# Editing a minibinder against a transposase IS200-like domain-containing protein

The target is a transposase IS200-like domain-containing protein.

Target sequence: MAYDPRIHHRRSIRLQGYDYTQAGAYFITLAAHGREPLFGRVQDGQMHVNTLGKMIAEEWERLERRFPSVELDAFCVMPDHLHAILVLADRGVGGRRAAACEEFGAPVVRSIPTIVRSYKSSVTQRYQILCGRDAPQIWQRNYYEHVIRNAAALERIRRYIIENPARWKG

Starting minibinder: QTLTADEFFEAMLDDKIENGVSPGNSEEEFQKILSKFSPEQLEQLRKENPEVWEWLKENAYII

The two are predicted to dock like this:
């Protein structure tokens, strides 16, 4: 099944004019275990997800429901990694104090590491249901994140994400 | 004098835009990026980001 990154481009319209240096837009890269092409393959500049790659895309799309403070921007699955932009829309006064704001009665603002760990776990659990107890490891430990500081950088990174299948040389 | 995470990220991104993304020799790609900066610049960045640095050794080719 071919993945069409143009679908994700639609979400960027809601963020037009937004000051990402204050809102917490984050470029995220997650890598497959062992750098194995676990998620599918690129053919003729287009990404074709397999079953696991489809689960990866589906669980990513569910993040907005699971974490109300999250807004999804660009996203791309590649054979051995994924790229995305996450926007933490609820980064107001308490941004760096998200852990301190986990007090009773206050909405919990989840950090990027927490969101990523939850996402990785959801994909793994779902794949284990499909494959049974011997499901292979999916993810490398950790991930890469970069804070996107302005609108020009955001647009440049969106384009990079969307064009990733066309730039694939493997 | 001080290398920022932003400057390092931009160097990696520039490389991928120019040269494409491939499941190639990640260590060679990482060393190419590292050679653009002084050891002192890199040491501070590595010291402040040890887990990310370890990740990049394996994965710089897919930034």
């Amino acid at each position: 099944m071919a993945y069409d990154p143009r679908i994700h481009h639609r979400r960027s319209i809601r963020l037009q004019g937004y000051d990402y240096t204050q809102a917490g837009a984050y470029f995220i890269t997650l890598a497959a275990h062992g750098r194995e092409p676990l998620f599918g393959r690129v053919q003729d500049g287009q990404m074709h997800v397999n079953t696991l790659g489809k689960m990866i895309a589906e669980e990513w799309e569910r993040l907005e429901r699971r974490f109300p403070s999250v807004e999804l921007d660009a996203f791309c699955v590649m054979p051995d990694h994924l790229h995305a932009i996450l926007v933490l829309a609820d980064r107001g006064v308490g941004g760096r104090r998200a852990a301190a704001c986990e007090e009773f009665g206050a909405p919990v603002v989840r950090s990027i590491p927490t969101i990523v760990r939850s996402y990785k776990s959801s994909v793994t659990q779902r794949y284990q249901i499909l494959c049974g107890r011997d499901a292979p490891q999916i993810w490398q430990r950790n991930y890469y994140e970069h804070v996107i500081r302005n609108a020009a950088a955001l647009e440049r990174i969106r384009r990079y994400i969307i064009e990733n299948p066309a730039r694939w040389k493997g | 004098q001080t290398l920022t995470a932003d400057e390092f990220f931009e160097a990696m991104l520039d490389d991928k835009i120019e040269n494409g993304v491939s499941p190639g020799n990640s260590e060679e790609e990482f060393q190419k990026i590292l050679s653009k900066f002084s050891p002192e610049q890199l040491e501070q960045l590595r010291k402040e980001n040890p887990e990310v640095w370890e990740w990049l050794k394996e994965n710089a080719y897919i930034i």

However reasonable they look, the structures and binding outcomes described here are all computed, and none has been measured.

1. I62M, placed in the starting design, shifts predicted binding favorably. In the binder's fourth helix, I62 rests against target T29 and H81, with its backbone hydrogen-bonded to target H83. Methionine keeps all of this and also reaches target A31, so a longer, more flexible nonpolar chain probably fits better. Elsewhere, binder I17 settles against target R167, and binder E58 forms a salt bridge with target R35. The edit is carried forward.

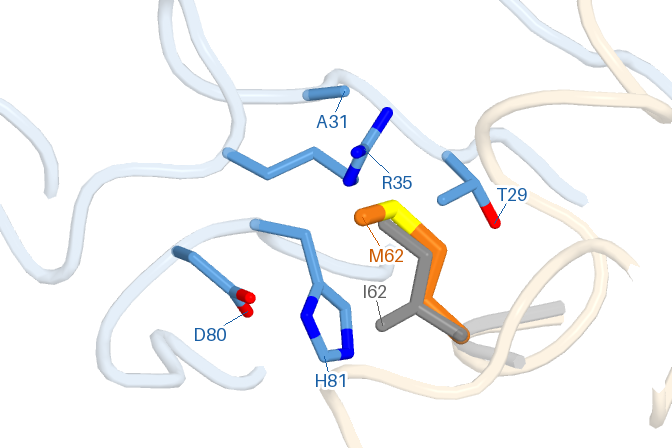
I62M beside target T29, A31 and H81, with the old side chain in gray, the new one in orange and target residues in blue. These views use one predicted model apiece and draw its polar contacts as dashes; the text counts only contacts that most of the models share.

2. As I read the prediction, W55F is a loss for binding against the best design so far. The tryptophan, also in helix 4, spreads across target T29, A31, N142, Y143 and Y144, whereas phenylalanine reaches only Y144. A single ring seems too small to cover this surface, and the binder keeps W55.

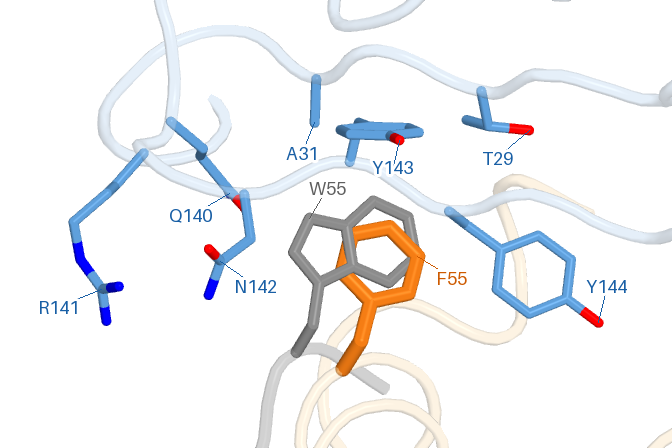
W55F with target T29, A31 and the stretch from Q140 to Y144.

3. In the S22H+E58Q candidate, predicted recognition of the target improves over the best design so far. In the loop after helix 1, binder S22 only grazes target K169, while histidine lies properly against it. Binder Q58 gives up the salt bridge to target R35 but retains the backbone hydrogen bond. Binder V21 also gains contact with target R167, and binder M62 loses target T29. I suspect the snugger loop outweighs the lost charge pair, though neither edit is tested alone. Both are carried forward.

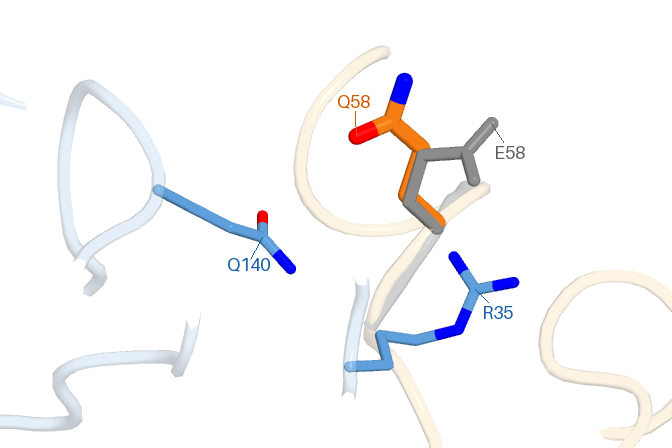
E58Q beside target R35 and Q140.

4. The E51D+V52I+I63T candidate, built from the best design so far, is predicted to be much the weaker binder. In helix 4, D51 just brushes target N142, and I52 meets target Y144 as valine did. The larger change is at the binder's C-terminus, where T63 leaves target Y144 for R167 and makes backbone hydrogen bonds to target H83 and N164 as well as Y160. Binder M12 also loses target Y144, and binder V21 loses target R167. Thinner nonpolar cover on that tyrosine is a plausible cause, and none of the edits is kept.

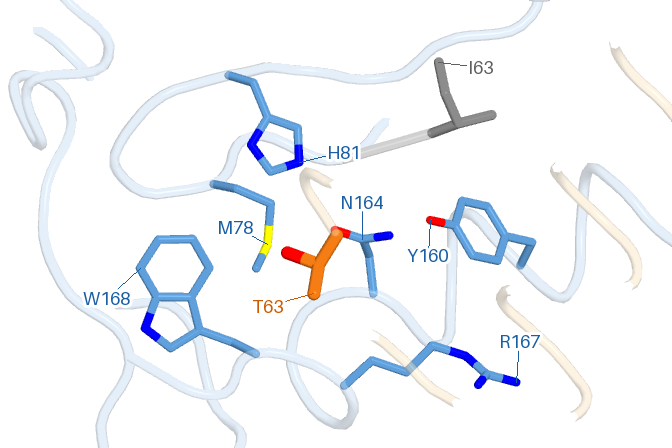
I63T near target Y160, N164 and R167, with the old binder laid onto the new pose.

5. F9H+I63E, placed in the best design so far, shifts predicted binding sharply for the worse. The candidate cannot be placed reliably on the target, so only the old contacts can guide us. Binder F9, in helix 1, sits among target F27, Y144, H146 and I157, and binder I63 leans on the same Y144. Putting a polar ring and a charge into this largely nonpolar region probably costs too much. Both edits are dropped.

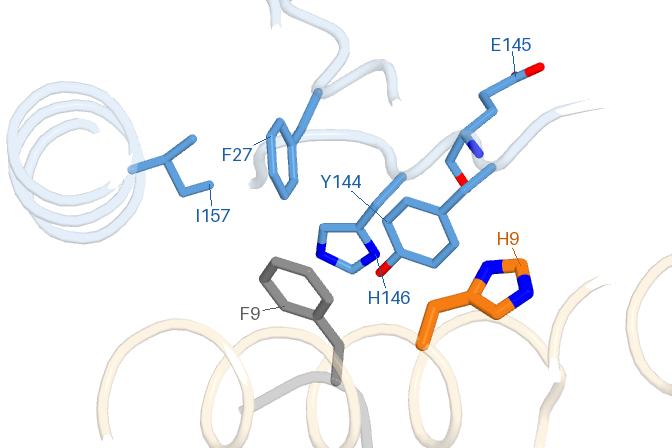
F9H among target F27, Y144, H146 and I157.

6. The way I see it, F9R+E48D+E51Q is a large predicted loss for binding. Binder positions 48 and 51 have no lasting contact with the target before or after, which directs suspicion to position 9. Arginine stays against target Y144 and adds a backbone hydrogen bond to it, but abandons target F27, H146 and I157. Binder L13 takes up F27 and I157 of the target, while binder D6 loses its close fit against target H146 and R149 and binder E10 its salt bridge to target R156. A charged chain looks a poor substitute for the phenyl ring, and the candidate is set aside.

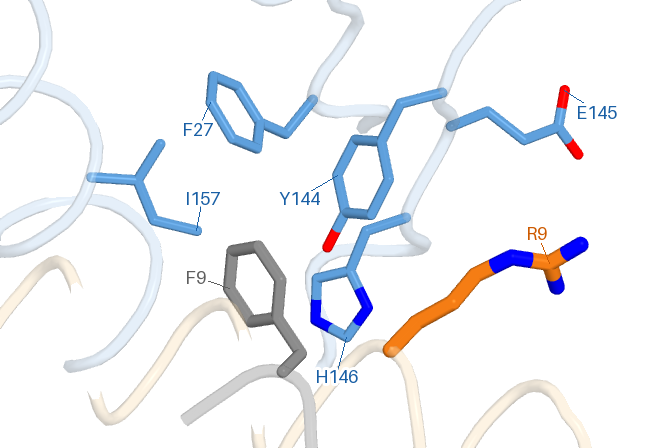
F9R among target F27, Y144, H146 and I157.

7. In the I63V candidate, modelled recognition is far poorer than in the best design so far. Valine is only one carbon smaller, and it preserves both the contact with target Y144 and the backbone hydrogen bond to target Y160. The losses appear nearby, as binder M12 and L56 come away from target Y144 and binder W55 from target N142. I infer that the full isoleucine helps seat the surrounding side chains. The binder keeps I63.

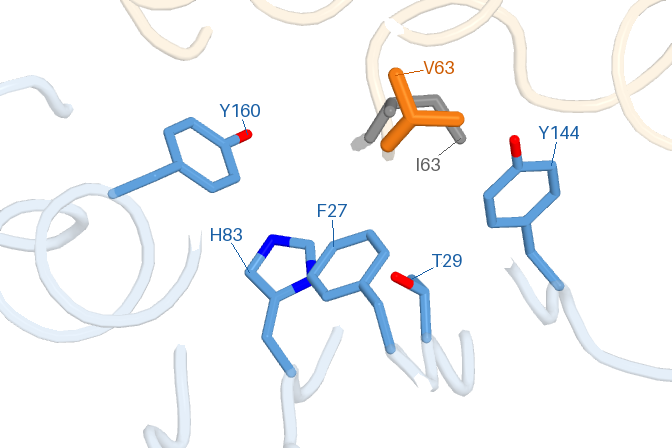
I63V with target F27, T29, H83, Y144 and Y160.

8. Built from the best design so far, the D6A+N49D candidate is expected to bind much more weakly. Binder D6, in helix 1, lies against target H146 and R149 and pairs with the arginine's charge, whereas alanine hardly reaches either. The binder shifts, its E10 switches from target R156 to R149, and its F9 and M12 lose target I157 and Y144 respectively. Binder loop position 49 holds no stable contact in either form, so the missing aspartate is the likelier cause, though it is not isolated. Neither edit is kept.

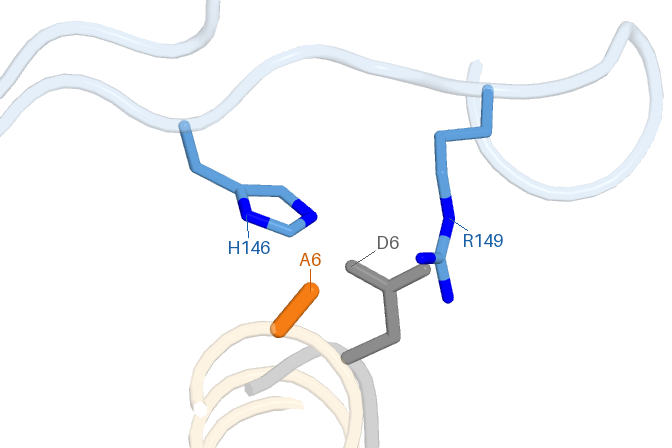
D6A beside target H146 and R149.

9. E51D, placed in the best design so far, leaves predicted binding about where it was. Neither acid engages the target consistently from this helix 4 position, so shortening the chain has little to disturb. This suggests that the loss in candidate 4 comes mainly from its other edits. The binder keeps E51.

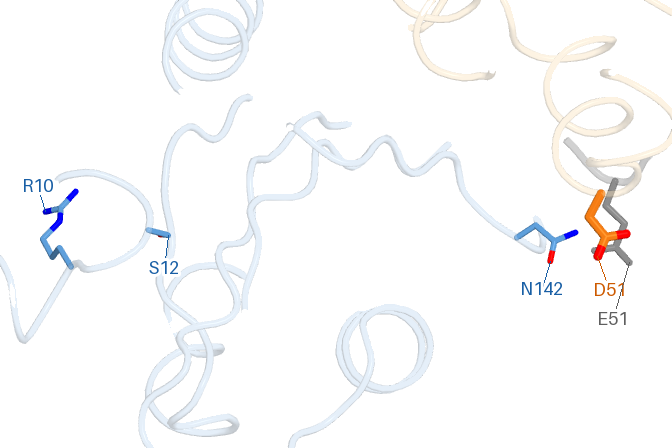
E51D with target R10, S12 and N142.

10. I read Y61N as a loss for predicted binding. Near the end of helix 4, binder Y61 lies against target R35 and D80 and hydrogen-bonds to the aspartate. Asparagine offers only a hydrogen bond to target R35, which apparently cannot replace the ring's surface and reach. The tyrosine stays.

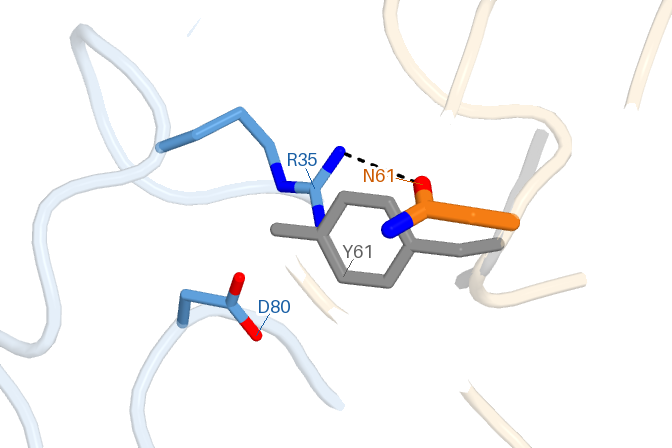
Y61N beside target R35 and D80.

11. In the I17A candidate, computed recognition falls far below that of the best design so far. The backbone hydrogen bond from this helix 1 position to target R167 survives, but alanine is too short to lie along the arginine, and binder M12 loses target Y144. Nonpolar bulk here probably helps steady the helix against the target, and the binder keeps I17.

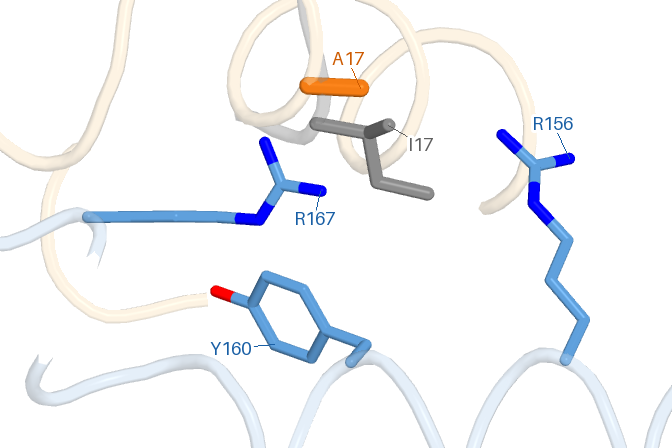
I17A with target R156, Y160 and R167.

12. The P23L+N59H candidate, made from the best design so far, is modelled as a far weaker binder. Binder P23 sits against target W168, K169 and G170, while leucine keeps only the tryptophan and turns toward target P37 and D80. In helix 4, H59 loses the hydrogen bond that asparagine made to target Q140. The binder moves, and despite some new contacts its V52 leaves target Y144 and its W55 leaves target T29. A looser loop, the lost hydrogen bond or both could be responsible, and the pair is dropped.

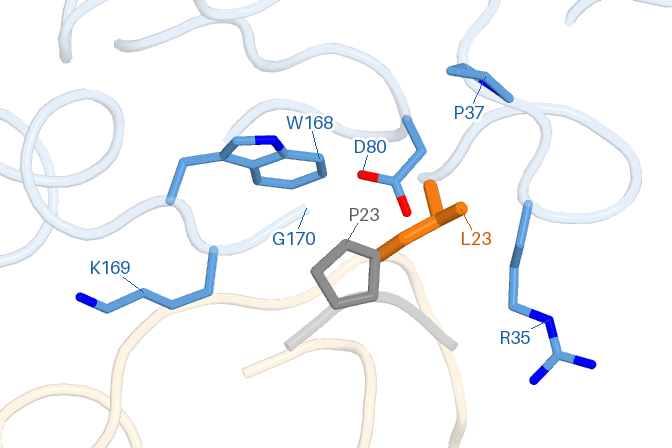
P23L with target P37, D80, W168, K169 and G170.

13. D6E+E10K+M62Q, introduced into the best design so far, gives a strongly unfavorable shift in predicted binding. Binder E6 preserves the aspartate's contacts with target H146 and R149. Binder K10, however, replaces a salt bridge to target R156 with a nearby like charge, and binder Q62 trades target A31 and the backbone bond to H83 for hydrogen bonds to D80. Repulsion is an obvious suspect, but the polar glutamine may contribute too. None of these edits is kept.

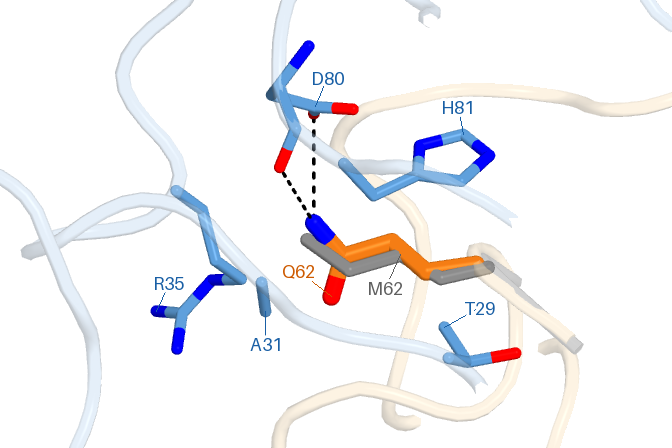
M62Q with target A31, R35, D80 and H81.

14. To my eye, A5S+H22F+L56P is a predicted loss for binding. Binder position 5 does not engage the target in either form, and binder F22 lies against target K169 much as histidine did. Proline at 56 removes the leucine's contact with target Y144 and may distort helix 4, since it cannot donate a backbone hydrogen bond. Binder M12 and V52 also lose that tyrosine. New backbone bonds to target D80 and R35 do not appear to compensate, and the candidate is set aside.

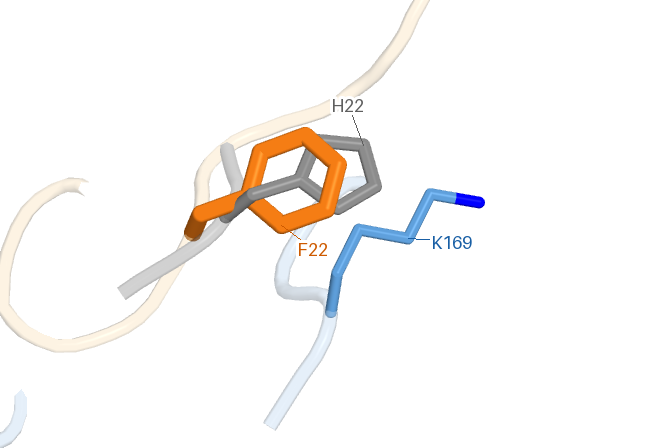
H22F beside target K169.

15. In the L13W+I17L+V21W candidate, predicted recognition is much poorer than in the best design so far. No trustworthy bound arrangement emerges, so the new contacts are unknown. Before the edits, binder L13 rests on target R156 and Y160, binder I17 on target R167, and binder V21 on target R167 and W168. Two tryptophans may simply overcrowd this stretch, although I cannot rule out the leucine. All three edits are dropped.

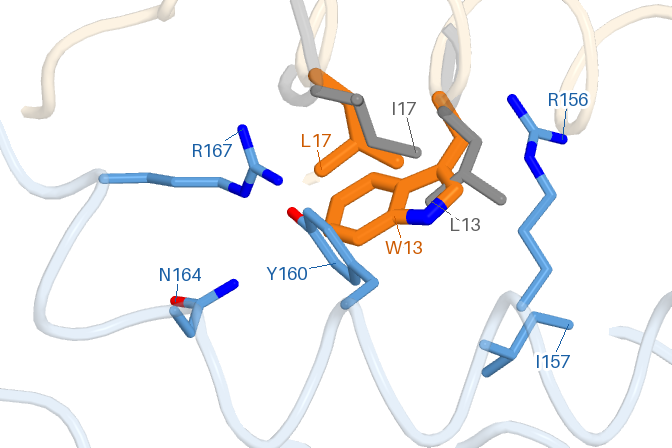
L13W and I17L near target R156, Y160 and R167, with the candidate laid onto the earlier design's pose.

16. The D6S+V21I+V52T candidate, built from the best design so far, is predicted to be the stronger binder. Binder S6 leaves target H146 and R149 and hydrogen-bonds to target E102, so the salt bridge at this position is dispensable in this setting. Binder I21 keeps the valine's contacts and backbone bonds and extends to target N164. Binder T52 stays on target Y144 and adds F104 and G105. Engaging this target loop may explain the gain, but no single edit can take the credit. All three are carried forward.

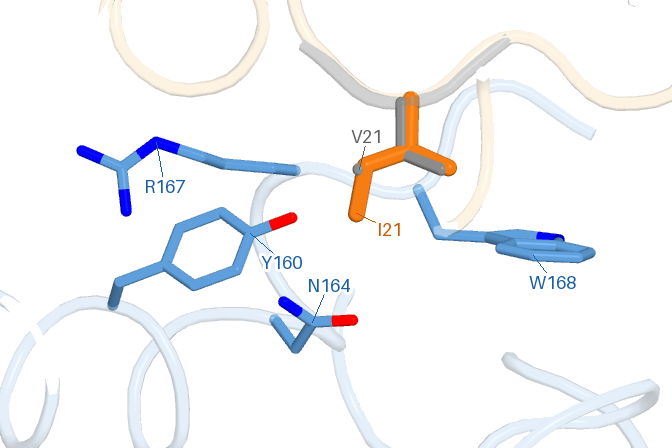
V21I with target Y160, N164, R167 and W168.

Candidate 16 is the best design overall, combining D6S+V21I+S22H+V52T+E58Q+I62M. It is predicted to bind far better than the starting design, with a confidently modelled interface.

Final minibinder: QTLTASEFFEAMLDDKIENGIHPGNSEEEFQKILSKFSPEQLEQLRKENPETWEWLKQNAYMI

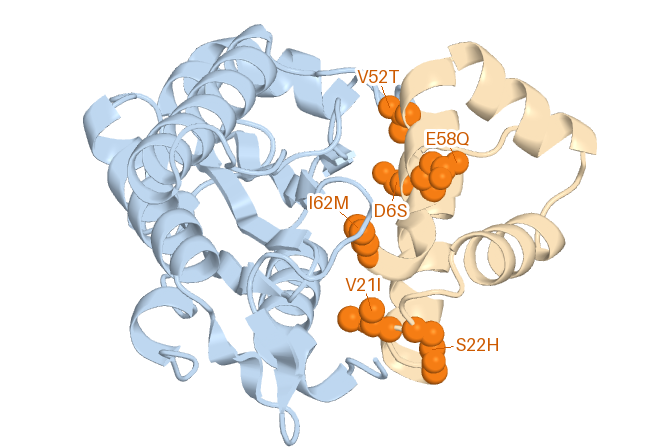
The whole final complex, with the target in pale blue, the binder in pale orange and side chains that differ from the start as orange spheres.

The predictions favor a binder that surrounds target Y144 and its neighboring strands with well-fitted nonpolar side chains, here F9, M12, W55, L56 and I63. Size matters, since even phenylalanine at 55 or valine at 63 is predicted to weaken binding. Alongside this core, the models prefer methionine at binder position 62, reaching target A31 and H81, and tyrosine at 61, meeting target R35 and D80.

Toward the target's C-terminus, the favored binder has isoleucine at 17, a medium-sized branched residue at 21 with backbone bonds to target R167 and K169, and proline at 23. Its acidic E10 and D14 face target R156, and its N59 hydrogen-bonds to target Q140. The final model also encloses target F104 with binder A5, F8, L45, E48, N49, T52, W53 and L56, an interaction the starting design lacks, while binder S6 holds target E102.

The predictions argue against trimming the nonpolar side chains that carry the interface. Less directly, because the evidence comes from combined edits, they also disfavor polar or charged residues at binder positions 9 and 63, a positive charge opposite target R156, proline within helix 4, and very bulky residues at binder positions 13 and 21.